# Reading a Nanobody Interface: Clostridium Ribose-5-Phosphate Isomerase

The binder in this guide covers a patch of its target built mostly from two helices. One helix supplies Asp4, Asp7, Asp8, Glu11, Phe12, Leu14, Gly15 and Ile16; the other supplies Glu89, Lys90, Lys93 and Ile94. Loop residues Gly18, Met19, Ser20 and Ile95 complete the patch. It therefore offers a cluster of acids, a greasy area around Phe12 and Ile94, and some exposed backbone.

The target is ribose-5-phosphate isomerase from Clostridium, possibly a single domain of it. The binder is a nanobody, numbered sequentially along the chain shown. Every structure and every binding outcome here is computed, and none has been tested in the laboratory.

Target sequence: MKQDALDDLLEFVLGINGMSLEDMVDFLRKKENLYMLILIMKDYHFLHDKRVKEILGEHNKNINSTLRKAEEKILINSSFREKYFRIDEKIKKII

Starting nanobody: EVQLVESGGGVVQPGGSLRLSCVASRITVSSVAIAWYRQTPGNQRDWLATIYRKGVIFYADSVKGRFTVSRDNAKNTVYLQMNSLRPEDTALYYCRDSRYGYWGQGTLVTVSS

Predicted structure:
């Protein structure tokens, strides 16, 4: 049940960004992508899931500060905020 | 072991149509998300479309309106109907499940003038 929802969510993230799992390292090098993934995983209560931690890799070392920066970006950047809401709207249809 | 097998590829002229099949064994296609990807030599795989467990379907902008995904639970199969094919659709096409994520050998689509 919860794992099935995470499977769908991860597949959705890959799809909307046009990538496969092997692309994830390069994808997360860009701050906007890292912030988006972390916000989504936090809001759907998967941020501490073992598979999500493996995907985040070295980014786990700074997860709390990264989350704070991502939350700040939602507040100050309307383009990023609109993208987040469009993504969240779609996630609600698949989970 | 879980297996997804792609078939239905071939050679078609521009503007033509093909229907690809993704047949699953030892996993039920309605219990996972199934995604279609394609790959050209020297490039990473491009996502095309995904059908989710609940039946919702999302498409990449590059294929929206030309490609259609459908699912036949009785045959444990997901289809990719490709219409209005272009030379740039030439690629090796793969399906992939959200749970195990295995890649098969794919099925080759060639669109040539």
């Amino acid at each position: 049940m919860k794992q099935d929802a995470l499977d769908d969510l991860l597949e959705f993230v890959l799809g909307i960004n046009g990538m496969s799992l092997e692309d994830m390292v390069d994808f997360l090098r860009k701050k906007e992508n890292l912030y988006m993934l972390i916000l989504i995983m936090k809001d759907y209560h998967f941020l501490h899931d073992k598979r999500v931690k493996e995907i985040l890799g070295e980014h786990n070392k700074n997860i709390n500060s990264t989350l704070r920066k991502a939350e700040e970006k939602i507040l100050i950047n309307s383009s990023f905020r609109e993208k987040y809401f469009r993504i969240d709207e779609k996630i609600k249809k698949i989970i | 072991e879980v297996q997804l097998v792609e078939s239905g590829g071939g050679v078609v002229q521009p503007g033509g149509s093909l229907r690809l099949s993704c047949v699953a064994s030892r996993i039920t296609v309605s219990s996972v998300a199934i995604a279609w990807y394609r790959q050209t030599p020297g490039n990473q795989r491009d996502w095309l479309a995904t059908i989710y467990r609940k039946g919702v379907i999302f498409y990449a902008d590059s294929v929206k309106g030309r490609f259609t995904v459908s699912r036949d639970n009785a045959k444990n199969t997901v289809y990719l109907q490709m219409n209005s094919l272009r030379p740039e659709d030439t690629a090796l096409y793969y399906c992939r499940d959200s749970r195990y994520g295995y890649w098969g050998q794919g099925t080759l689509v060639t669109v040539s003038s």

In the starting model, the binder's Arg53, Arg96 and Arg99 face the target's acids, while its Tyr52, Val56 and Phe58 lie against the greasy area. Each design below is compared with the reference, meaning the best design so far. Try to answer each question before reading on.

## 1. Ala33Arg

If you tried Ala33Arg in the first binding loop (CDR1) of the binder, what outcome for binding would you anticipate?

A decline is predicted, so the reference keeps Ala33. The alanine only grazes the target's Asp8 and Glu11. The arginine forms salt bridges with Asp7, Asp8 and Glu11, but the modelled pose shifts. The binder's Arg96 loses its own salt bridge with Glu11, and Trp47 and Arg53 each lose a packing contact. Tyr52 does gain a hydrogen bond to Glu11. A likely reason for the decline is that a large side chain in place of a tiny one disturbs neighbors that were already well placed.

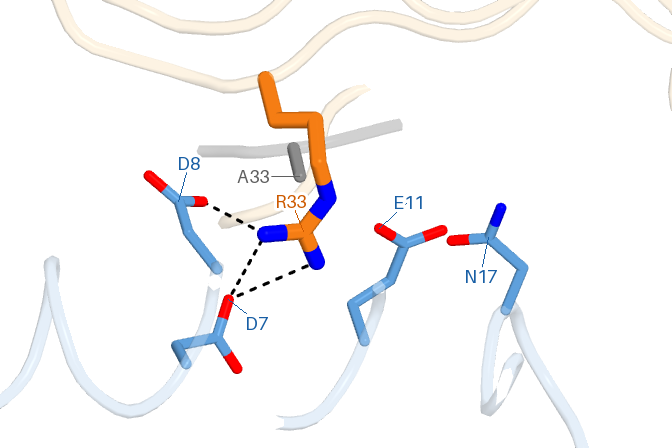
Close-up of Ala33Arg, with the old side chain in gray, the new one in orange and target residues Asp7, Asp8, Glu11 and Asn17 in blue. Each close-up shows one of several predicted models, with close polar atoms joined by dashes; the description keeps to bonds found in a majority of the models.

## 2. Tyr52Ile

Could you be kind and say whether, after Tyr52Ile in the second binding loop (CDR2), the binder attaches to the target better than before?

No, it is predicted to attach much less well, and Tyr52 stays. In the reference this tyrosine packs against the target's Asp8, Phe12 and Ile94. With isoleucine, the modelling gives no placement reliable enough to read contacts from. Isoleucine is greasy but has neither an aromatic ring nor a hydroxyl, and losing one or both may be what hurts.

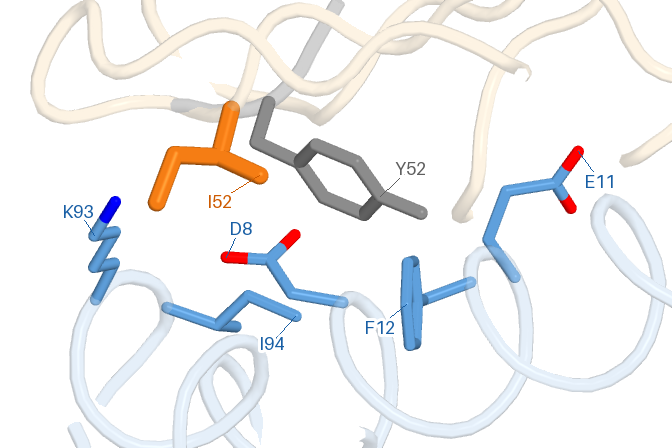
Close-up of Tyr52Ile with target residues Asp8, Glu11, Phe12, Lys93 and Ile94.

## 3. Lys54Phe

Assess whether the Lys54Phe variant, also changed in CDR2, is likely to gain or lose affinity for the target.

It is likely to lose affinity, and by a large margin in the prediction; Lys54 remains. The lysine side chain makes a hydrogen bond to the backbone of the target's Ile95. Phenylalanine cannot replace that bond, because its side chain has no polar group. The model also has no trustworthy pose for this variant, so its new contacts cannot be described.

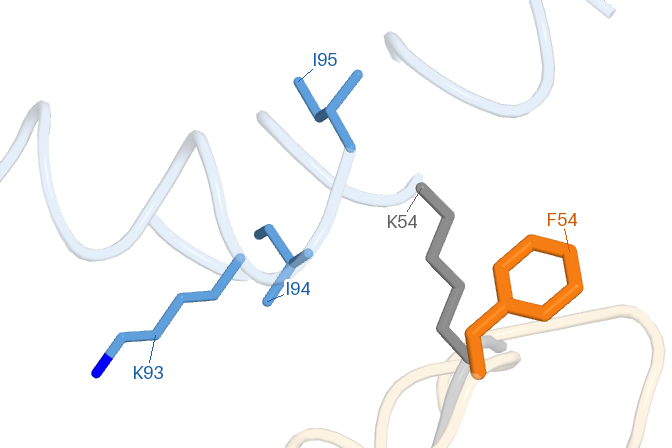
Close-up of Lys54Phe, the variant laid onto the earlier design's pose, with target residues Lys93, Ile94 and Ile95.

## 4. Phe58Tyr

If you made the change Phe58Tyr, near the end of CDR2, what would you expect to happen to binding?

An improvement is predicted, and Tyr58 is carried forward into the reference. Phenylalanine already packs on the target's Phe12, Lys90 and Ile94. Tyrosine keeps all three contacts and adds a side-chain hydrogen bond to the backbone of Lys90. The gain probably comes from the added hydroxyl, which supplies a polar contact while the aromatic ring stays in place.

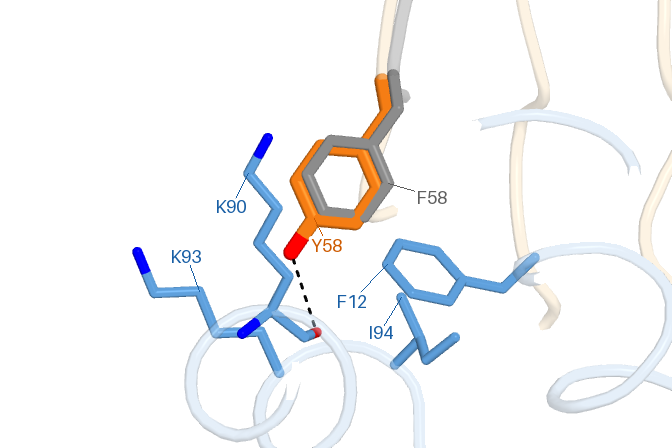
Close-up of Phe58Tyr with target residues Phe12, Lys90, Lys93 and Ile94.

## 5. Arg53Asn

Does the binder hold the target better than before once Arg53Asn is made in CDR2?

No, it is predicted to hold less well, and Arg53 stays. The arginine packs on the target's Asp4 and Asp8 and forms a salt bridge with Asp8. Asparagine is shorter and uncharged, and it makes only slight contact with Asp8. The binder's Ser98 picks up a hydrogen bond to Asp8, but this apparently does not make up for the lost positive charge beside the acids.

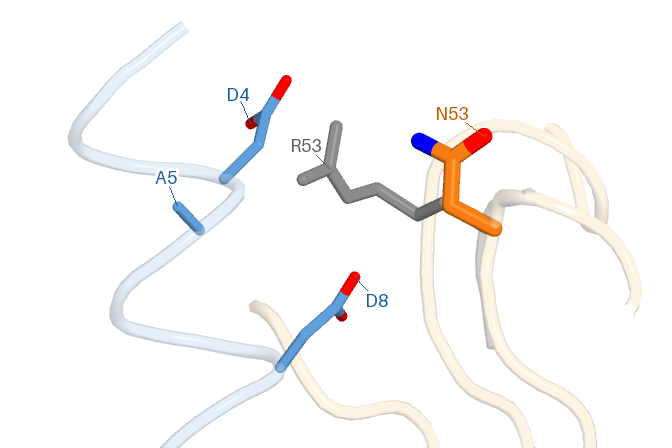
Close-up of Arg53Asn with target residues Asp4, Ala5 and Asp8.

## 6. Tyr52Trp

Position 52 comes up again, this time as Tyr52Trp. Is the variant likely to gain or lose affinity?

It is likely to lose affinity, according to the prediction, so Tyr52 is kept. Tryptophan holds the tyrosine's contacts with the target's Asp8, Phe12 and Ile94 and adds packing on Glu11. The listed contacts therefore don't explain the decline. One possibility is that the larger ring system fits this spot less comfortably.

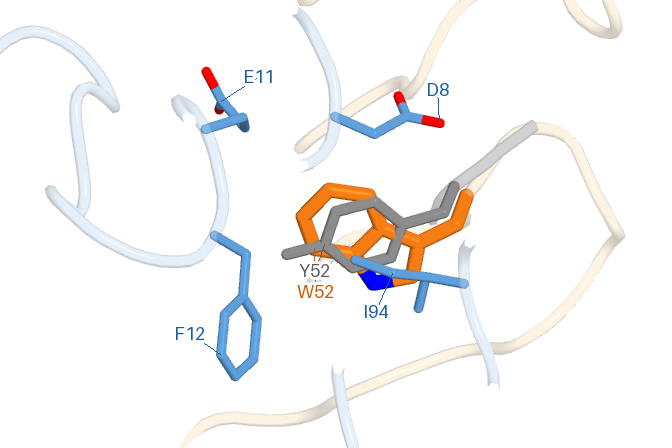
Close-up of Tyr52Trp with target residues Asp8, Glu11, Phe12 and Ile94.

## 7. Ala35Trp

What outcome for binding would you anticipate from Ala35Trp, at the end of CDR1?

A large decline is predicted, and Ala35 stays in the reference. The alanine has only a glancing contact with the target's Glu11. Tryptophan packs on Glu11 and Gly15 and makes a hydrogen bond to Glu11. Meanwhile, the binder's Tyr37 loses its hydrogen bond to Glu11, and Arg96 loses its salt bridge with the same residue. The likely problem is bulk: the new side chain seems to take over ground that its neighbors were using.

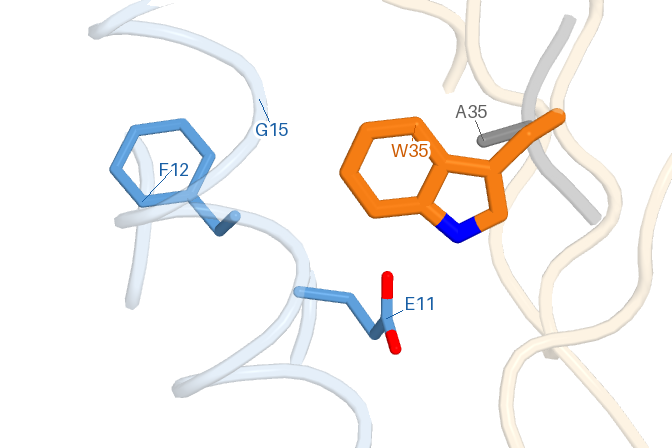
Close-up of Ala35Trp with target residues Glu11, Phe12 and Gly15.

## 8. Lys54Ser

With Lys54Ser in CDR2, would you say the binder attaches to the target better than before?

No, about as before, according to the prediction, and the reference keeps Lys54. The lysine's hydrogen bond to the backbone of Ile95, and its packing there, disappear. Serine only brushes the target's Lys93 and Ile94. Elsewhere, the binder's Tyr37 gains a hydrogen bond to the backbone of Met19, Arg45 a salt bridge with Glu22, and Trp47 packing on Gly18. These gains may offset the loss. Unlike phenylalanine, small polar serine appears to be tolerated here.

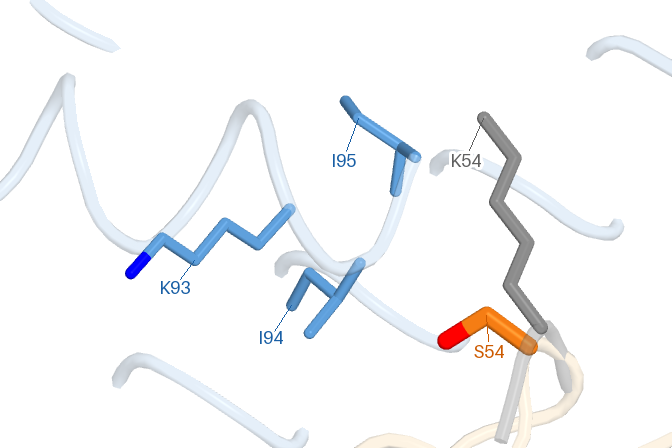
Close-up of Lys54Ser with target residues Lys93, Ile94 and Ile95.

## 9. Ser98Arg

Assess Ser98Arg, a change in the third binding loop (CDR3): is affinity likely to rise or fall?

It is likely to fall, in the model's estimate, and Ser98 stays. Serine packs on the target's Asp7 and Glu11. Arginine packs on Glu11 and forms a salt bridge with it, but the binder's Arg96 loses its salt bridge to that same acid. Lys54 also stops packing on Ile95. The new charge thus seems to replace an existing interaction rather than add to it.

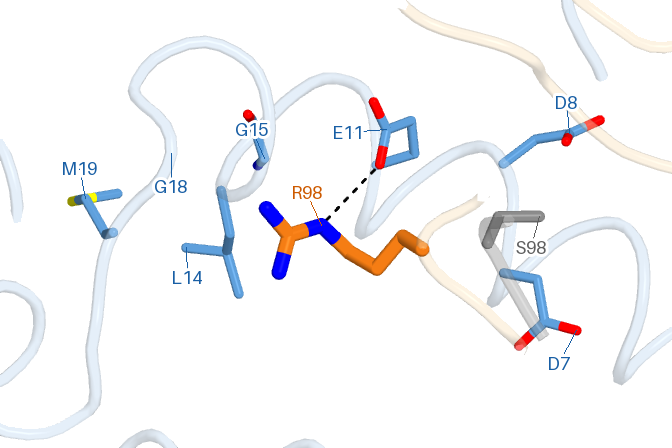
Close-up of Ser98Arg with target residues Asp7, Asp8, Glu11, Leu14, Gly15, Gly18 and Met19.

## 10. Thr50Lys

If Thr50Lys were tried at the start of CDR2, how would you expect binding to respond?

With a large decline, the prediction says, so Thr50 remains. The threonine lightly touches the target's Glu11. Lysine packs on Glu11, forms a salt bridge with it and makes a hydrogen bond to its backbone. Tyr52 and Arg53 of the binder also gain contacts. Against this, Tyr37 loses its hydrogen bond to Glu11, Trp47 its packing on Gly15, and Val56 its packing on Ile94. The longer, charged side chain probably upsets the surrounding fit by more than its own contacts repay.

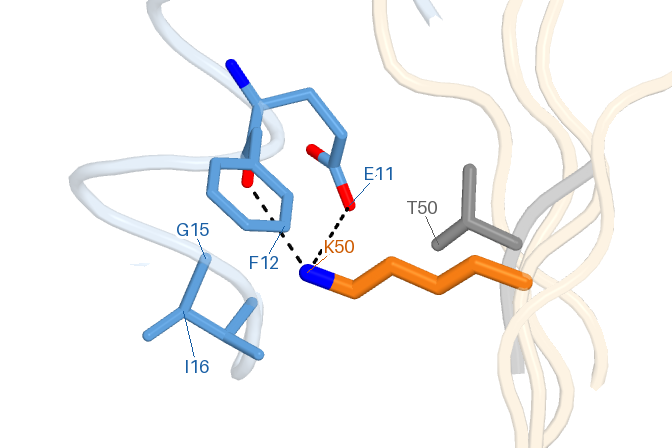
Close-up of Thr50Lys with target residues Glu11, Phe12, Gly15 and Ile16.

## 11. Val56Leu

Does Val56Leu, a modest change in CDR2, make the binder attach better than before?

No, it is predicted to attach less well, and Val56 is retained. Valine and leucine both pack on the target's Lys93 and Ile94, and the binder's Ala33 even gains packing on Glu11. The contacts don't account for the decline. Leucine is slightly larger, so a poorer fit is possible but not shown.

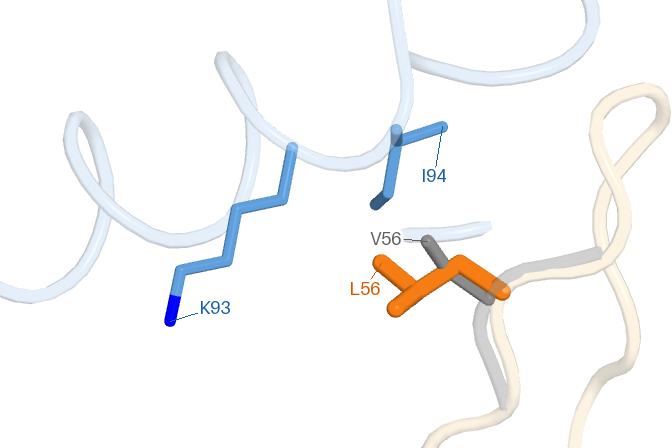
Close-up of Val56Leu with target residues Lys93 and Ile94.

## 12. Ser98Val

Return to CDR3 for Ser98Val. Is this variant likely to gain or lose affinity for the target?

It is likely to gain affinity, by prediction, and Val98 joins Tyr58 in the reference. Serine packed on the target's Asp7 and Glu11; valine packs on Glu11, Leu14 and Gly15. The pose shifts as well. Ala33 now packs on Glu11, and Tyr37 makes a hydrogen bond to the backbone of Gly15 and packs on Gly18. In exchange, Tyr37 loses its hydrogen bond to Glu11, Arg96 its salt bridge there, and Tyr52 its packing on Asp8. A plausible reason for the gain is that a greasy side chain suits the contact with Leu14.

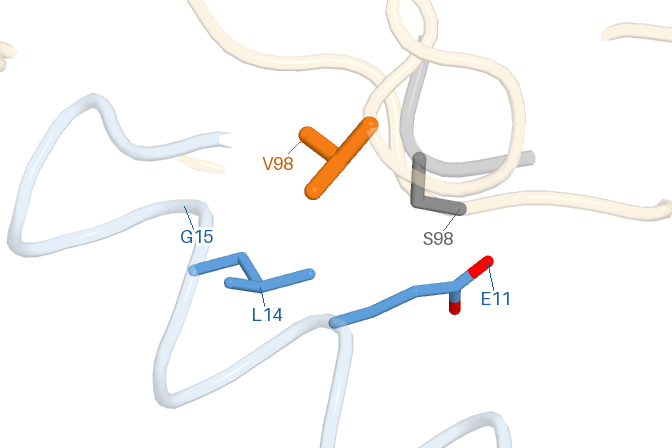
Close-up of Ser98Val, the old binder laid onto the new pose, with target residues Glu11, Leu14 and Gly15.

## 13. Val32Ile

What would you anticipate for binding if Val32Ile were made in CDR1?

A large decline is predicted, and Val32 stays. The valine barely meets the target's Glu11, and isoleucine has no lasting contact with the target. The pose shifts too: Tyr37 loses its contacts with Gly15 and Gly18, and Arg96 its hydrogen bond to the backbone of Met19. The damage appears to come through these neighbors, though why so small an increase in size would cause it is unclear.

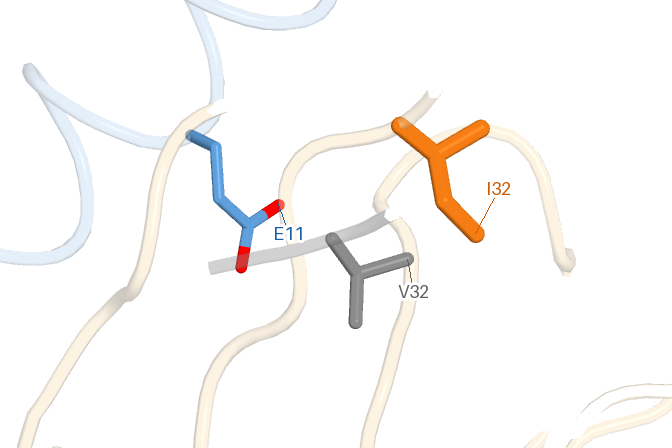
Close-up of Val32Ile with target residue Glu11.

## 14. Tyr58Ser

Tyr58, now part of the reference, is changed in Tyr58Ser. Does the binder grip the target better than before?

No, much less well, the prediction indicates, and Tyr58 is kept. The tyrosine packs on the target's Phe12, Lys90 and Ile94 and makes a hydrogen bond to the backbone of Lys90. Serine only skims Phe12 and Lys90. Packing by Lys54 on Ile95 and by Arg99 on Asp7 is lost as well. Serine does have a hydroxyl, but it lacks the ring that covers this greasy area, which likely explains much of the loss.

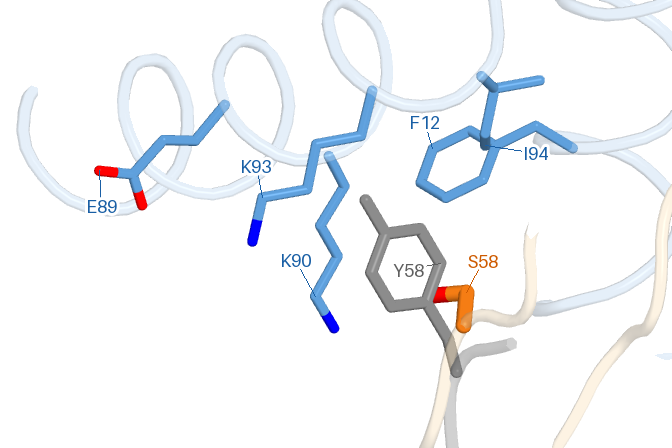
Close-up of Tyr58Ser with target residues Phe12, Glu89, Lys90, Lys93 and Ile94.

## 15. Arg99Lys

Assess whether Arg99Lys, in CDR3, is likely to gain or lose affinity.

It is likely to gain affinity, as modelled, and Lys99 is carried forward. Arginine packs on the target's Asp7 and Glu11 and forms salt bridges with both. Lysine keeps the salt bridge with Asp7 and the packing on Glu11 but gives up the rest. Positive charge is preserved beside the acids, yet fewer contacts are listed, so they don't explain the improvement.

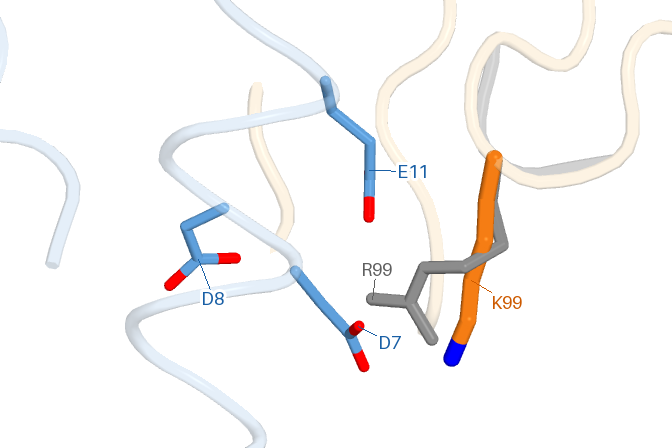
Close-up of Arg99Lys with target residues Asp7, Asp8 and Glu11.

## 16. Arg96Met

Suppose Arg96Met is made in CDR3. What outcome for binding would you expect?

A large decline is predicted, and Arg96 stays. Its side chain makes hydrogen bonds to the backbone of the target's Leu14 and Met19. Methionine keeps only a faint contact with Met19. Tyr37 and Trp47 pick up some contacts with the nearby loop, but Tyr37 loses its bond to Gly15, Arg53 its packing on Asp4, and Val98 its packing on Gly15. Methionine lacks the charged, polar group that reached the backbone, a probable cause of the drop.

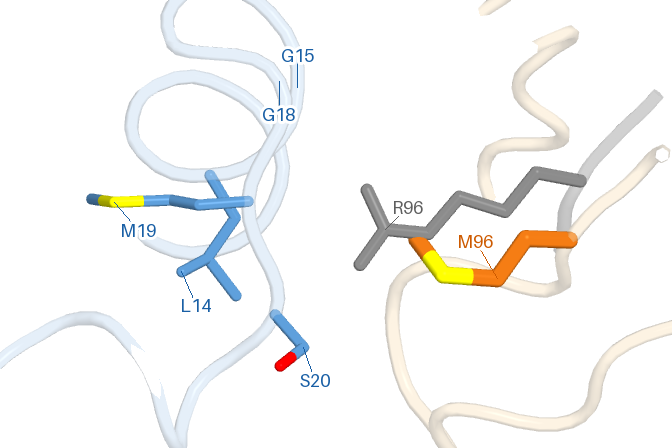
Close-up of Arg96Met with target residues Leu14, Gly15, Gly18, Met19 and Ser20.

## 17. Tyr52Glu

Would Tyr52Glu, in CDR2, let the binder attach better than before?

No, far less well, by the model's reckoning, and Tyr52 remains. The tyrosine packs on the target's Phe12 and Ile94. Glutamate instead places a negative charge near the target's Glu11, and like charges repel. The pose shifts. Arg53 gains contacts with Gln3 and Glu11 but loses its packing on Asp4, while Ala33 loses its backbone hydrogen bond to Glu11 and Lys54 its bond to the backbone of Ile95.

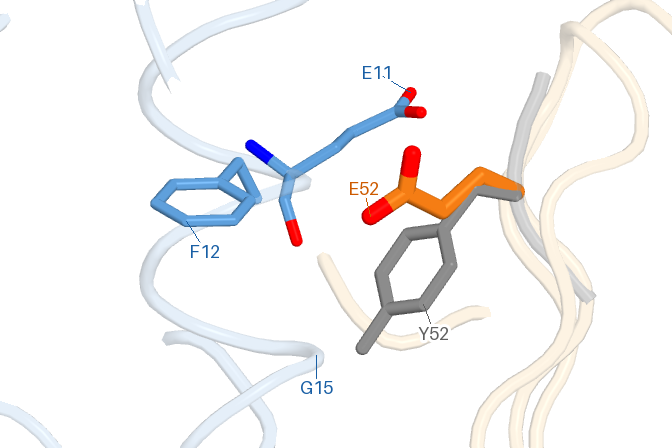
Close-up of Tyr52Glu, the old binder laid onto the new pose, with target residues Glu11, Phe12 and Gly15.

## 18. Tyr52Phe

Tyr52Phe removes only a hydroxyl. Is affinity for the target likely to go up or down?

Down, the prediction suggests, so the reference keeps Tyr52. Phenylalanine still packs on the target's Phe12 and Ile94 and adds packing on Glu11. The contacts therefore don't explain the decline. The missing hydroxyl is the only chemical difference, so it presumably matters, but no hydrogen bond from Tyr52 to the target appears in the reference.

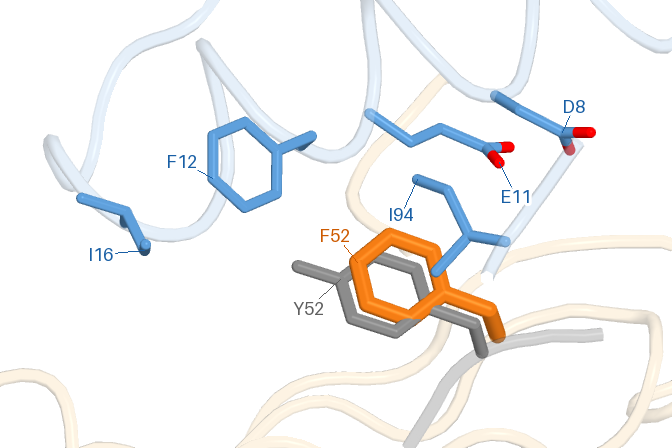
Close-up of Tyr52Phe with target residues Asp8, Glu11, Phe12, Ile16 and Ile94.

## 19. Tyr52Met

If you tried Tyr52Met in the binder, what would you anticipate for binding?

A decline is predicted, and Tyr52 stays. Methionine packs on the target's Phe12 and Ile94, and on Asp8 too. Elsewhere, Lys54 loses its hydrogen bond and packing at Ile95, and Lys99 its salt bridge with Asp7. Methionine is flexible and greasy, with neither ring nor hydroxyl, and so seems a poorer substitute for tyrosine.

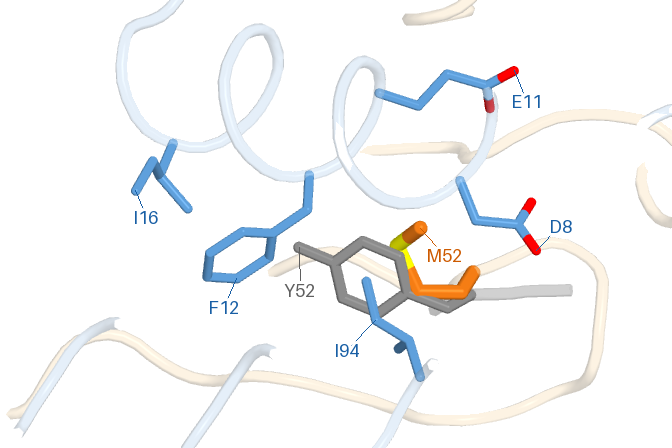
Close-up of Tyr52Met with target residues Asp8, Glu11, Phe12, Ile16 and Ile94.

## The best design

The best design combines Phe58Tyr, Ser98Val and Arg99Lys. It is predicted to bind far better than the starting nanobody, and its modelled interface is confident.

Final nanobody: EVQLVESGGGVVQPGGSLRLSCVASRITVSSVAIAWYRQTPGNQRDWLATIYRKGVIYYADSVKGRFTVSRDNAKNTVYLQMNSLRPEDTALYYCRDVKYGYWGQGTLVTVSS

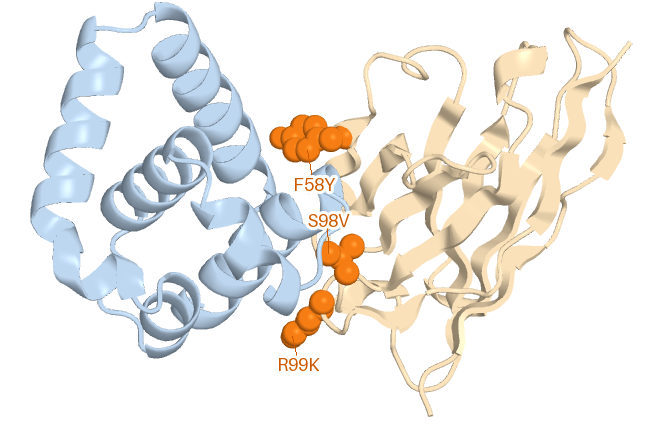
The whole final complex, with the target in pale blue, the binder in pale orange and the side chains that differ from the start shown as orange spheres.

## What this target wants from a binder

The predictions favor aromatic side chains with a hydroxyl against the target's Phe12 and Ile94. At position 58, tyrosine beats phenylalanine, and serine fails badly. At position 52, tyrosine beats every replacement tried, whether aromatic, greasy or acidic, though the contacts do not fully show why.

Near the target's acids, they favor positive charge at positions 53 and 99, with lysine preferred to arginine at 99. Arg96 also matters, in the final design through hydrogen bonds to the target's backbone. More charge is not automatically better: new basic side chains at 33, 50 and 98 all lower predicted binding, despite forming salt bridges.

Position 98 favors small, greasy valine near Leu14, and position 56 favors valine over leucine. Position 54 accepts lysine or serine but not phenylalanine. At 32 and 35, the larger side chains tried are strongly disfavored.

The broader lesson is to judge a change by the whole interface. A new contact helps little, in these predictions, if its neighbors lose theirs.